Q: How does a binder grip a site where greasy side chains sit right beside positive charges, mostly on loops? That is the problem posed by this target, a biotin-requiring enzyme from Clostridia, or possibly one domain of it.

Target sequence: MEVKARIPGKVISLSVKEGDTVKTRALLAVMEAMKMEQPVASPVDGVVKKINVNVGDKVKSGDVLMSIE

Starting minibinder, 78 residues: SMSPGEYAREFRRAMRELFRTLRRFARERGIELTEEELEDFREVAEEMIEAMGGNVEQEEIENFAEIYLAKVRFLRAQ

Here is the predicted structure of the unmutated complex.
């Protein structure tokens, strides 16, 4: 499953790395959007397969942040 | 890519639809937005449309409005 940015913003932090096991609602990343920090939570249980972004990256709505399988 | 005229038209359309959607979602949730919150929304909405290059679809408009109202609720609860 691809975890995508729901709105445009900037990646402030990553809370997981490739190979990590996560559960639904686990904190994956924090983004800055709408002048606020926005947590990005996992929509599923699984293993972090690939992280497509780095801290400091600006992303658009729909950009893939990471994949969980 | 968009011409300058096309961009201006799409920007105005997106802004109108964002406010229309925000007001509808706010009514459905029983939220009365203040003038300060509406001014703040305009500012962040402009930034959002610019970040998307003027190309904002209905699903993105609805996502943005929903998340903004969650922000309003969070800030009011602090």
């Amino acid at each position: 499953m691809e975890v995508k940015a729901r709105i445009p913003g900037k990646v402030i932090s990553l809370s997981v790395k490739e190979g990590d096991t996560v559960k639904t609602r686990a904190l994956l990343a924090v983004m800055e959007a709408m002048k606020m920090e926005q947590p990005v939570a996992s929509p599923v249980d699984g293993v972090v397969k690939k992280i497509n972004v780095n801290v400091g990256d600006k992303v658009k709505s729909g950009d893939v942040l990471m994949s969980i399988e | 890519s968009m011409s300058p005229g096309e961009y201006a038209r799409e920007f105005r359309r997106a802004m109108r639809e964002l406010f229309r959607t925000l007001r509808r979602f706010a009514r459905e949730r029983g939220i009365e937005l203040t003038e300060e919150e509406l001014e703040d929304f305009r500012e962040v909405a402009e930034e959002m449309i610019e970040a998307m290059g003027g190309n904002v679809e209905q699903e993105e408009i609805e996502n943005f409005a929903e998340i903004y109202l969650a922000k309003v609720r969070f800030l009011r609860a602090q």

A: It has to cover the nonpolar surface while giving the polar groups partners or access to water. All structures and binding outcomes here are computed predictions, not experimental findings.

The starting design uses two helices. On binder helix 2, D40 and E43 form salt bridges with target K35, and V44 lies against target M34 and K35. Binder M48, A51 and M52 gather around target P8. Helix 3 runs past target S61, R6, I7, M34 and M36.

Q: Each round mutates the best design so far, the parent sequence. What does N63M, on helix 3, do?

A: It comes out far behind in the prediction. Binder N63 hydrogen-bonds to target R6, whereas with methionine the binder cannot be placed reliably on the target. Losing a polar partner for the arginine is a plausible cause, though there are no dependable new contacts to inspect.

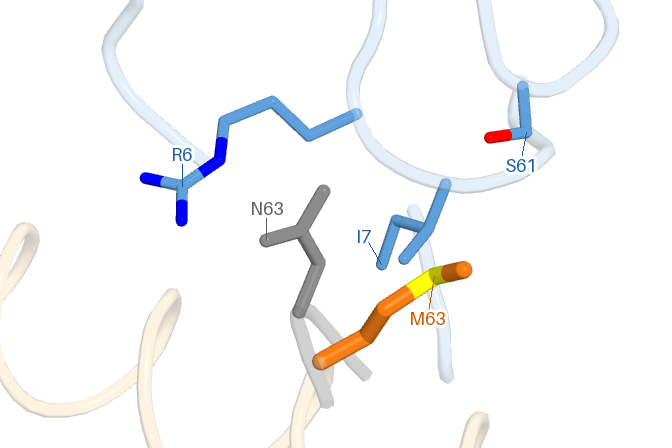
Binder mutation N63M, with the old side chain in gray, the new one in orange, and target R6, I7 and S61 in blue. Throughout, dashed lines are the polar contacts of just the one model drawn; some don't hold up in repeat predictions, and the text doesn't count them.

Q: What about M52E, on helix 2?

A: This one comes out ahead in the prediction. The methionine rests against target P8, K60 and S61. Glutamate keeps the P8 contact and hydrogen-bonds to both the backbone and the side chain of S61. It probably suits this spot because its carbon stem can cover the proline while its carboxylate meets the loop's polar groups. M52E joins the parent sequence.

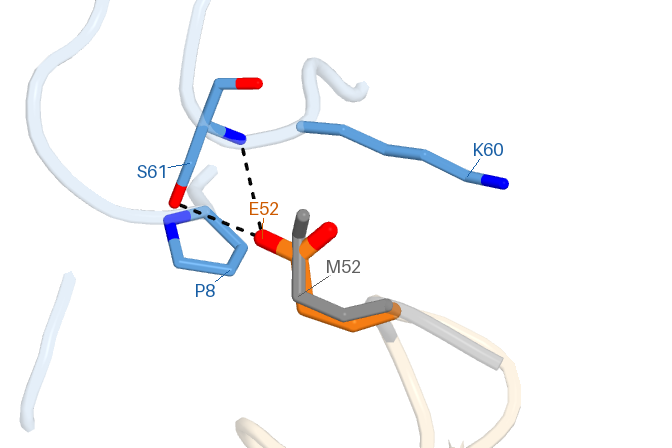
M52E beside target P8, K60 and S61.

Q: How does K71A fare on helix 3?

A: It falls far behind the new parent. Binder K71 lies along target M36 and hydrogen-bonds to the backbone of target M34. Alanine still touches M36 but cannot make that bond, which may explain much of the loss. Elsewhere, binder E47 gains a salt bridge with target K35, binder L75 replaces F74 against target M36, and binder E52 loses its bond to the target S61 side chain.

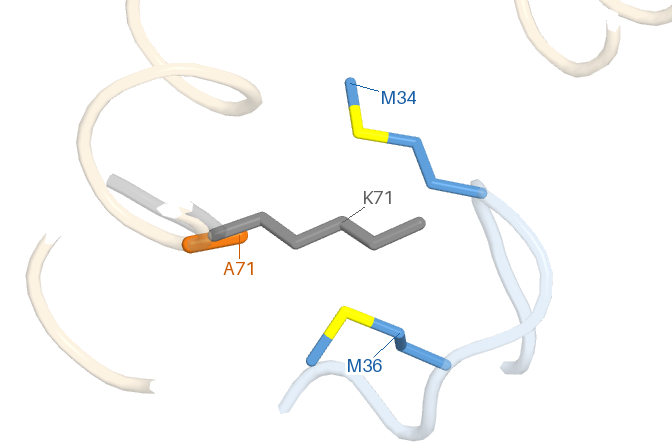
K71A with target M34 and M36.

Q: And N63D?

A: The prediction puts it about level, so the parent keeps N63. Aspartate turns the hydrogen bond with target R6 into a salt bridge, while binder E52 loses its bond to the target S61 side chain. A short polar residue seems to serve here with or without a charge.

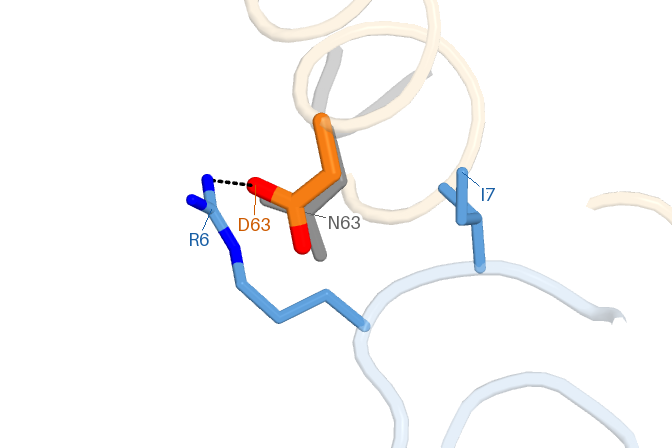
N63D near target R6 and I7.

Q: What happens with F64L, on helix 3?

A: It trails by a wide margin. Leucine touches target I7 and M34, just as phenylalanine does. Around it, binder M48 and N63 settle against target I7 and R6, respectively, while binder V44 leaves target K35 and binder E52 loses its bond to the target S61 hydroxyl. The smaller side chain may fill the space less well, but the contacts alone do not explain so large a drop.

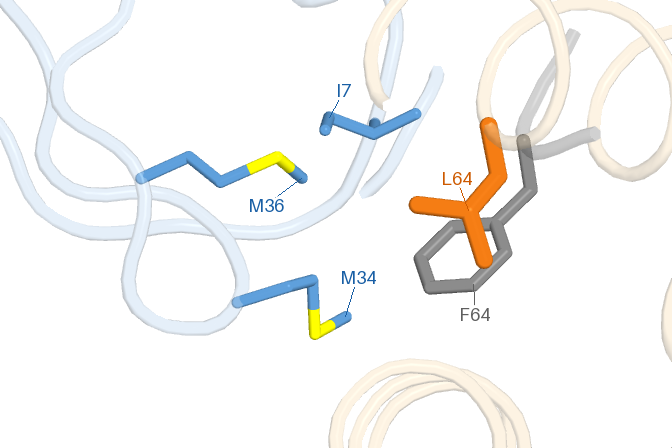
F64L among target I7, M34 and M36.

Q: And F64W at the same position?

A: Tryptophan comes out behind. It keeps target I7, trades target M34 for P8, and hydrogen-bonds to target S61. Binder M48 now touches target M34, and binder E52 touches target K60. With both a smaller and a larger residue behind, phenylalanine appears to be the best fit of the three between I7 and M34.

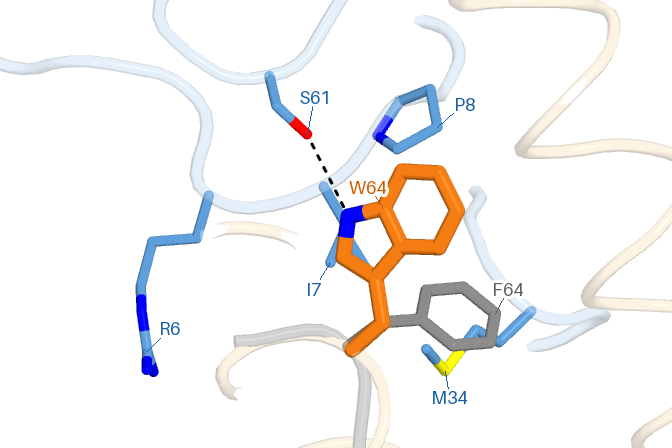
F64W with target R6, I7, P8, M34 and S61.

Q: Where does F74Y, near the end of helix 3, land?

A: Roughly even with the parent, and it is not carried forward. Either ring rests on target M36, and the added hydroxyl finds no new partner on the target.

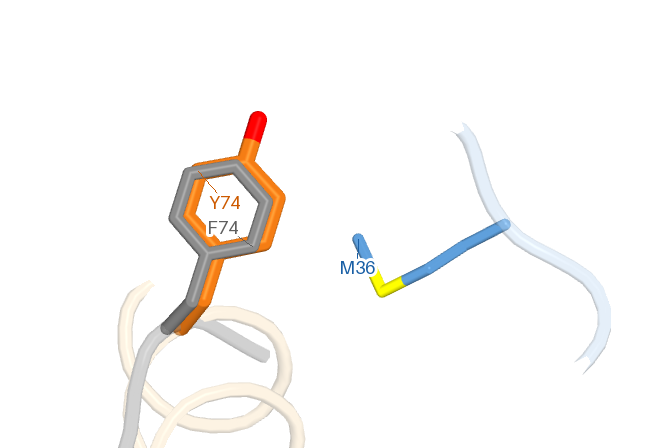
F74Y next to target M36.

Q: What does the round with E47Q, on helix 2, show?

A: Essentially no change in the prediction. Binder E47 only grazes target K35, and glutamine makes no lasting contact with the target. This charge seems peripheral, perhaps because binder D40 and E43 already pair with that lysine. E47 stays.

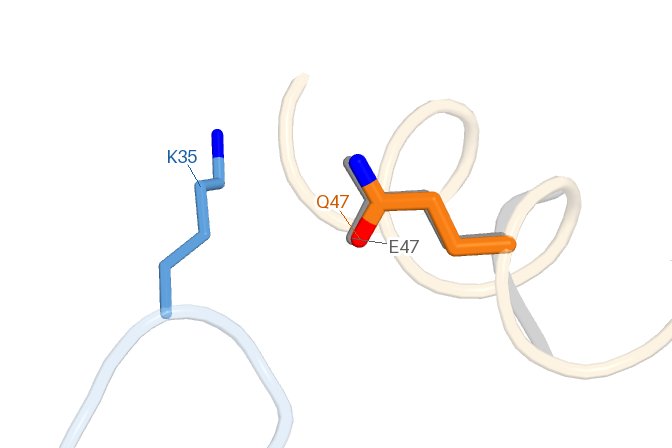
E47Q and target K35.

Q: How does K71R compare?

A: It comes out behind. Arginine keeps the contact with target M36 and reaches target Q38, but its hydrogen bond goes to the backbone of target E37 instead of M34. Alanine and arginine both give up the M34 bond, which suggests that the placement of lysine's amino group matters beyond its positive charge.

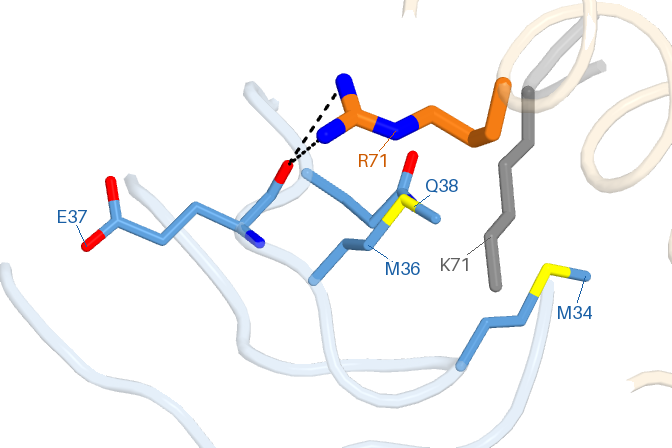
K71R alongside target M34, M36, E37 and Q38.

Q: What about E52W?

A: The prediction leaves it far behind. Glutamate touches target P8 and hydrogen-bonds to target S61, while the tryptophan variant has no trustworthy bound arrangement. A bulky, rigid ring may not fit where flexible methionine and glutamate both do, and it lacks the carboxylate that engages the loop.

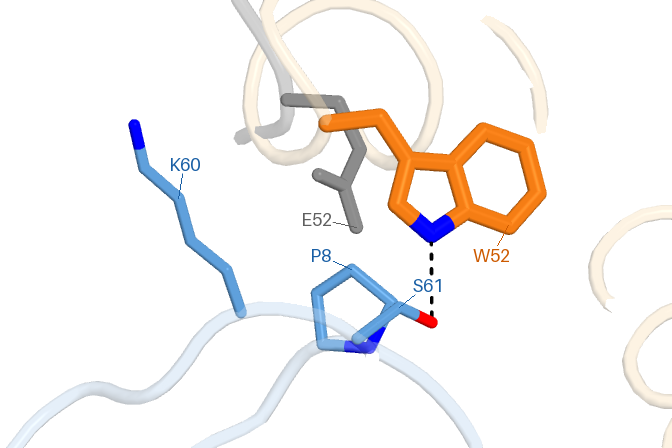
E52W near target P8, K60 and S61.

Q: And Y68L, on helix 3?

A: That mutation ends up a long way behind. Binder Y68 lies against target M34, and with leucine it becomes uncertain how the binder docks at all. Aromatic rings often pair well with methionine, so the loss of that broad face is a possible reason.

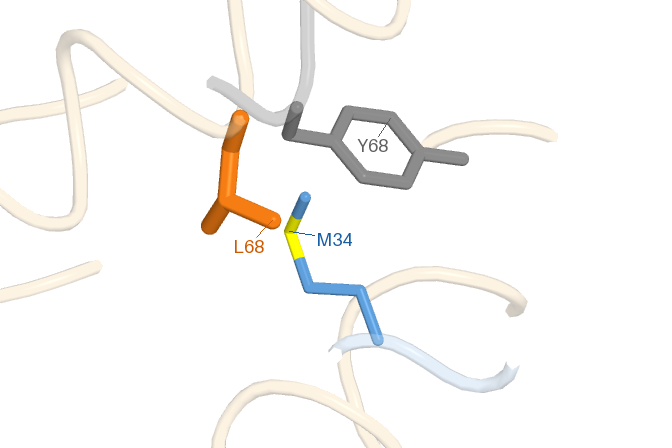
Y68L beside target M34.

Q: What comes of E66L, on the same helix?

A: It falls behind the parent. Binder E66 forms a salt bridge with target R6, whereas leucine finds no stable partner on the target. The hydrogen bond from binder N63 to R6 goes too, so the glutamate may help hold the arginine where N63 can reach it.

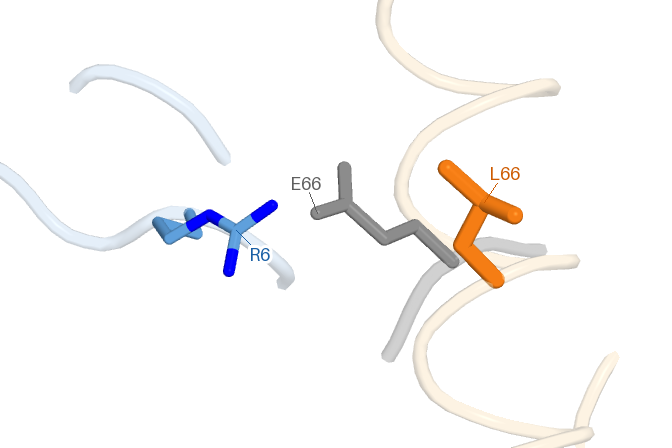
E66L with target R6.

Q: How does E60D do, early in helix 3?

A: It comes out about level and is not kept. Glutamate rests against target S61, and the shorter aspartate hardly reaches it. That contact apparently contributes little when an acidic residue makes it.

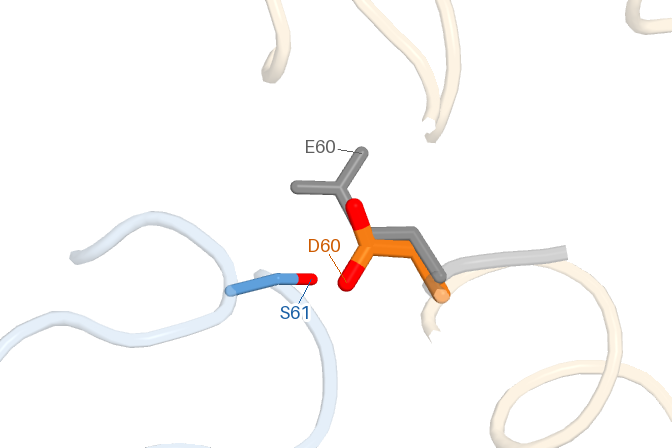
E60D next to target S61.

Q: And I67M, in the middle of that helix?

A: The prediction scarcely moves, so I67 stays. Methionine covers the same target residues as isoleucine: R6, I7 and M34. Binder E52 loses its bond to the target S61 side chain, as it does with N63D, which suggests that this bond alone is not decisive.

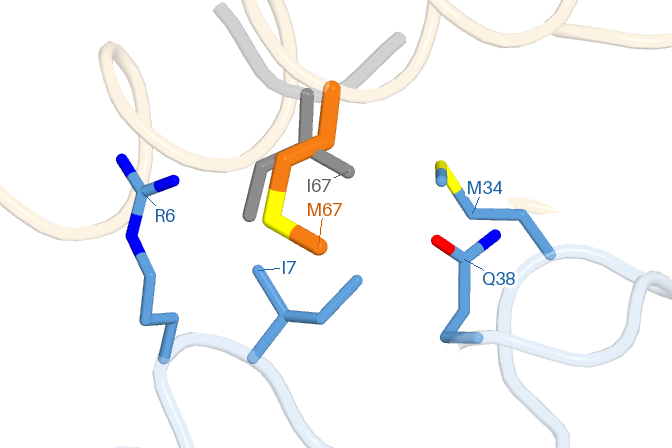
I67M among target R6, I7, M34 and Q38.

Q: What is the outcome for E60L?

A: It comes out far ahead in the prediction. Leucine keeps glutamate's contact with target S61 and also reaches target I7. In addition, binder E52 now leans on target K60, and binder N63 on target R6. Since the two acidic residues perform alike here, the likely gain is from putting a nonpolar side chain against the target's isoleucine. The parent sequence now carries M52E/E60L.

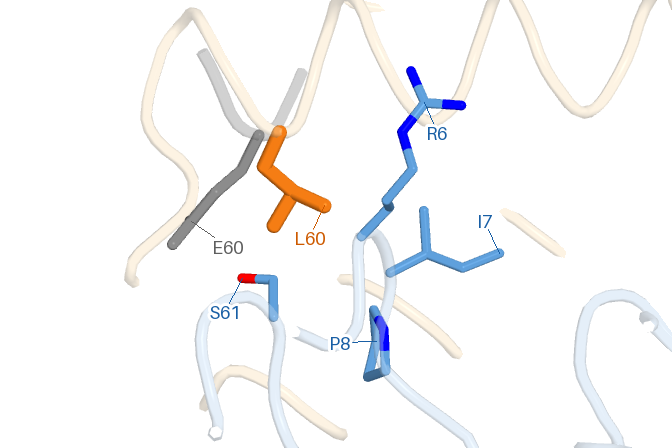
E60L with target R6, I7, P8 and S61.

Q: On that parent, what does N63W do?

A: It drops behind. In this parent, binder N63 lies against target R6 and hydrogen-bonds to both its backbone and its side chain. Tryptophan still touches R6 but makes neither bond, and the salt bridge from binder E66 to R6 disappears. The large ring seems to disrupt the polar network around the arginine.

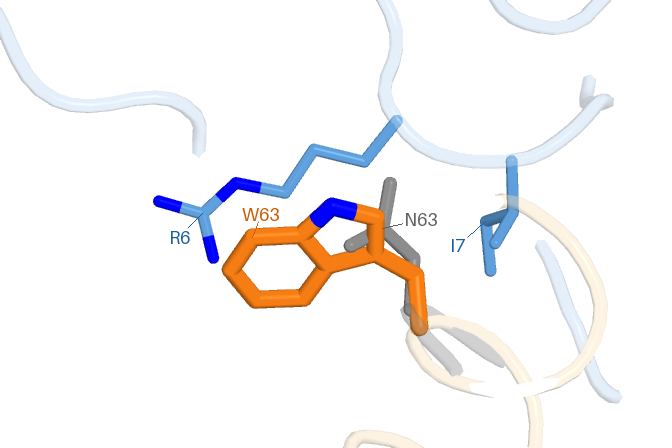
N63W beside target R6 and I7.

Q: How about Y68I?

A: Far behind is where the prediction puts it. Tyrosine's contact with target M34 gives way to a complex too uncertain to interpret. Isoleucine and leucine have the same effect here, so hydrophobic character alone seems insufficient. Neither shows whether tyrosine's ring, reach or hydroxyl is what counts.

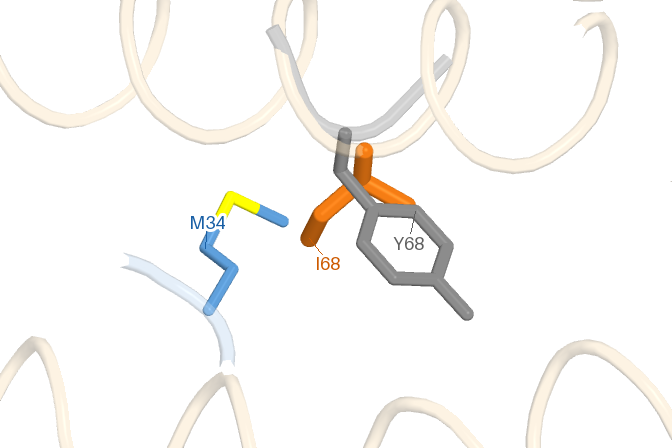
Y68I and target M34.

Q: Where does N63Q come out?

A: Behind the parent. Glutamine keeps a hydrogen bond to the side chain of target R6 but loses asparagine's backbone bond and close packing there. Binder E52 also loses its bond to the target S61 hydroxyl. One extra carbon probably carries the amide too far, consistent with aspartate being the only replacement tried here that holds level.

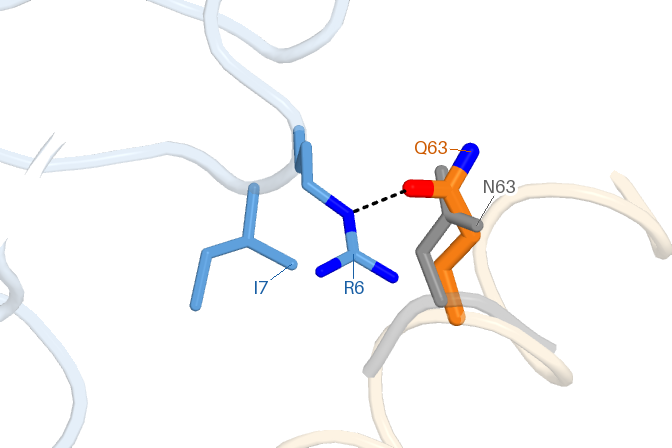
N63Q near target R6 and I7.

Q: What does I67F do?

A: It roughly ties with the parent and is not adopted. Phenylalanine touches target R6, I7 and M34, as isoleucine and methionine do. This position appears to accept hydrophobic side chains of quite different shapes.

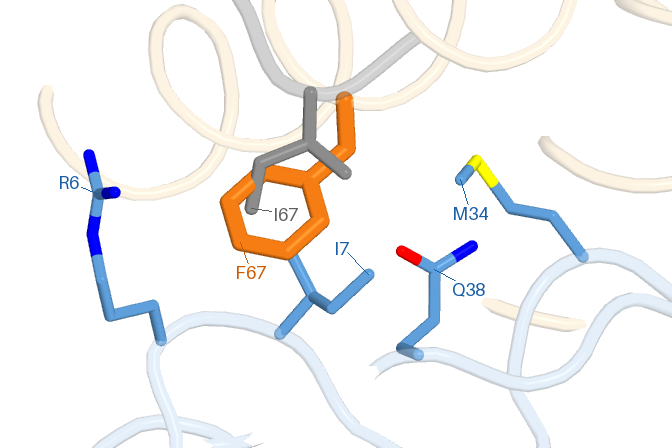
I67F with target R6, I7, M34 and Q38.

Q: Which design is best overall?

A: The one carrying M52E/E60L. It comes out far ahead of the starting design in the prediction, and its interface is modelled with confidence.

Final sequence: SMSPGEYAREFRRAMRELFRTLRRFARERGIELTEEELEDFREVAEEMIEAEGGNVEQELIENFAEIYLAKVRFLRAQ

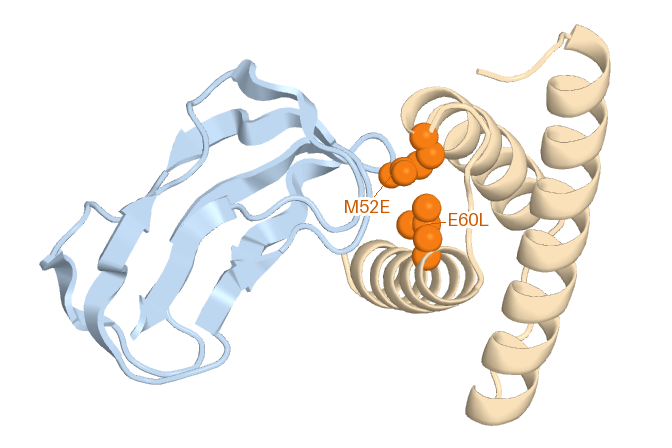
The whole final complex, with the target in pale blue, the binder in pale orange, and the M52E/E60L side chains as orange spheres.

Q: So what does this target want from a binder?

A: The predictions favor nonpolar cover over target I7 and M34, supplied by leucine at binder position 60, phenylalanine at 64 and tyrosine at 68. Binder position 67 is more forgiving, accepting isoleucine, methionine or phenylalanine, and either phenylalanine or tyrosine at 74 serves against target M36.

Around that core, they favor polar side chains of a length that can reach the target's backbone: binder E52 for target S61, binder K71 for target M34, and binder N63 for target R6. Aspartate also serves at 63, at least before E60L is added, and binder E66 supplies a salt bridge to the same arginine. Binder D40, E43, V44, M48 and A51 keep their contacts around target K35, M34 and P8 in the final design, but no round tests them.

The predictions argue against swapping the rings at binder 64 or 68 for branched aliphatic side chains, putting tryptophan at 52 or 64, lengthening the side chain at 63, or replacing E66 with leucine or K71 with alanine or arginine. Despite the site's positive charges, they favor acidic residues selectively: glutamate suits 52 and 66, where it has polar partners, and leucine is far preferable at 60, beside target I7.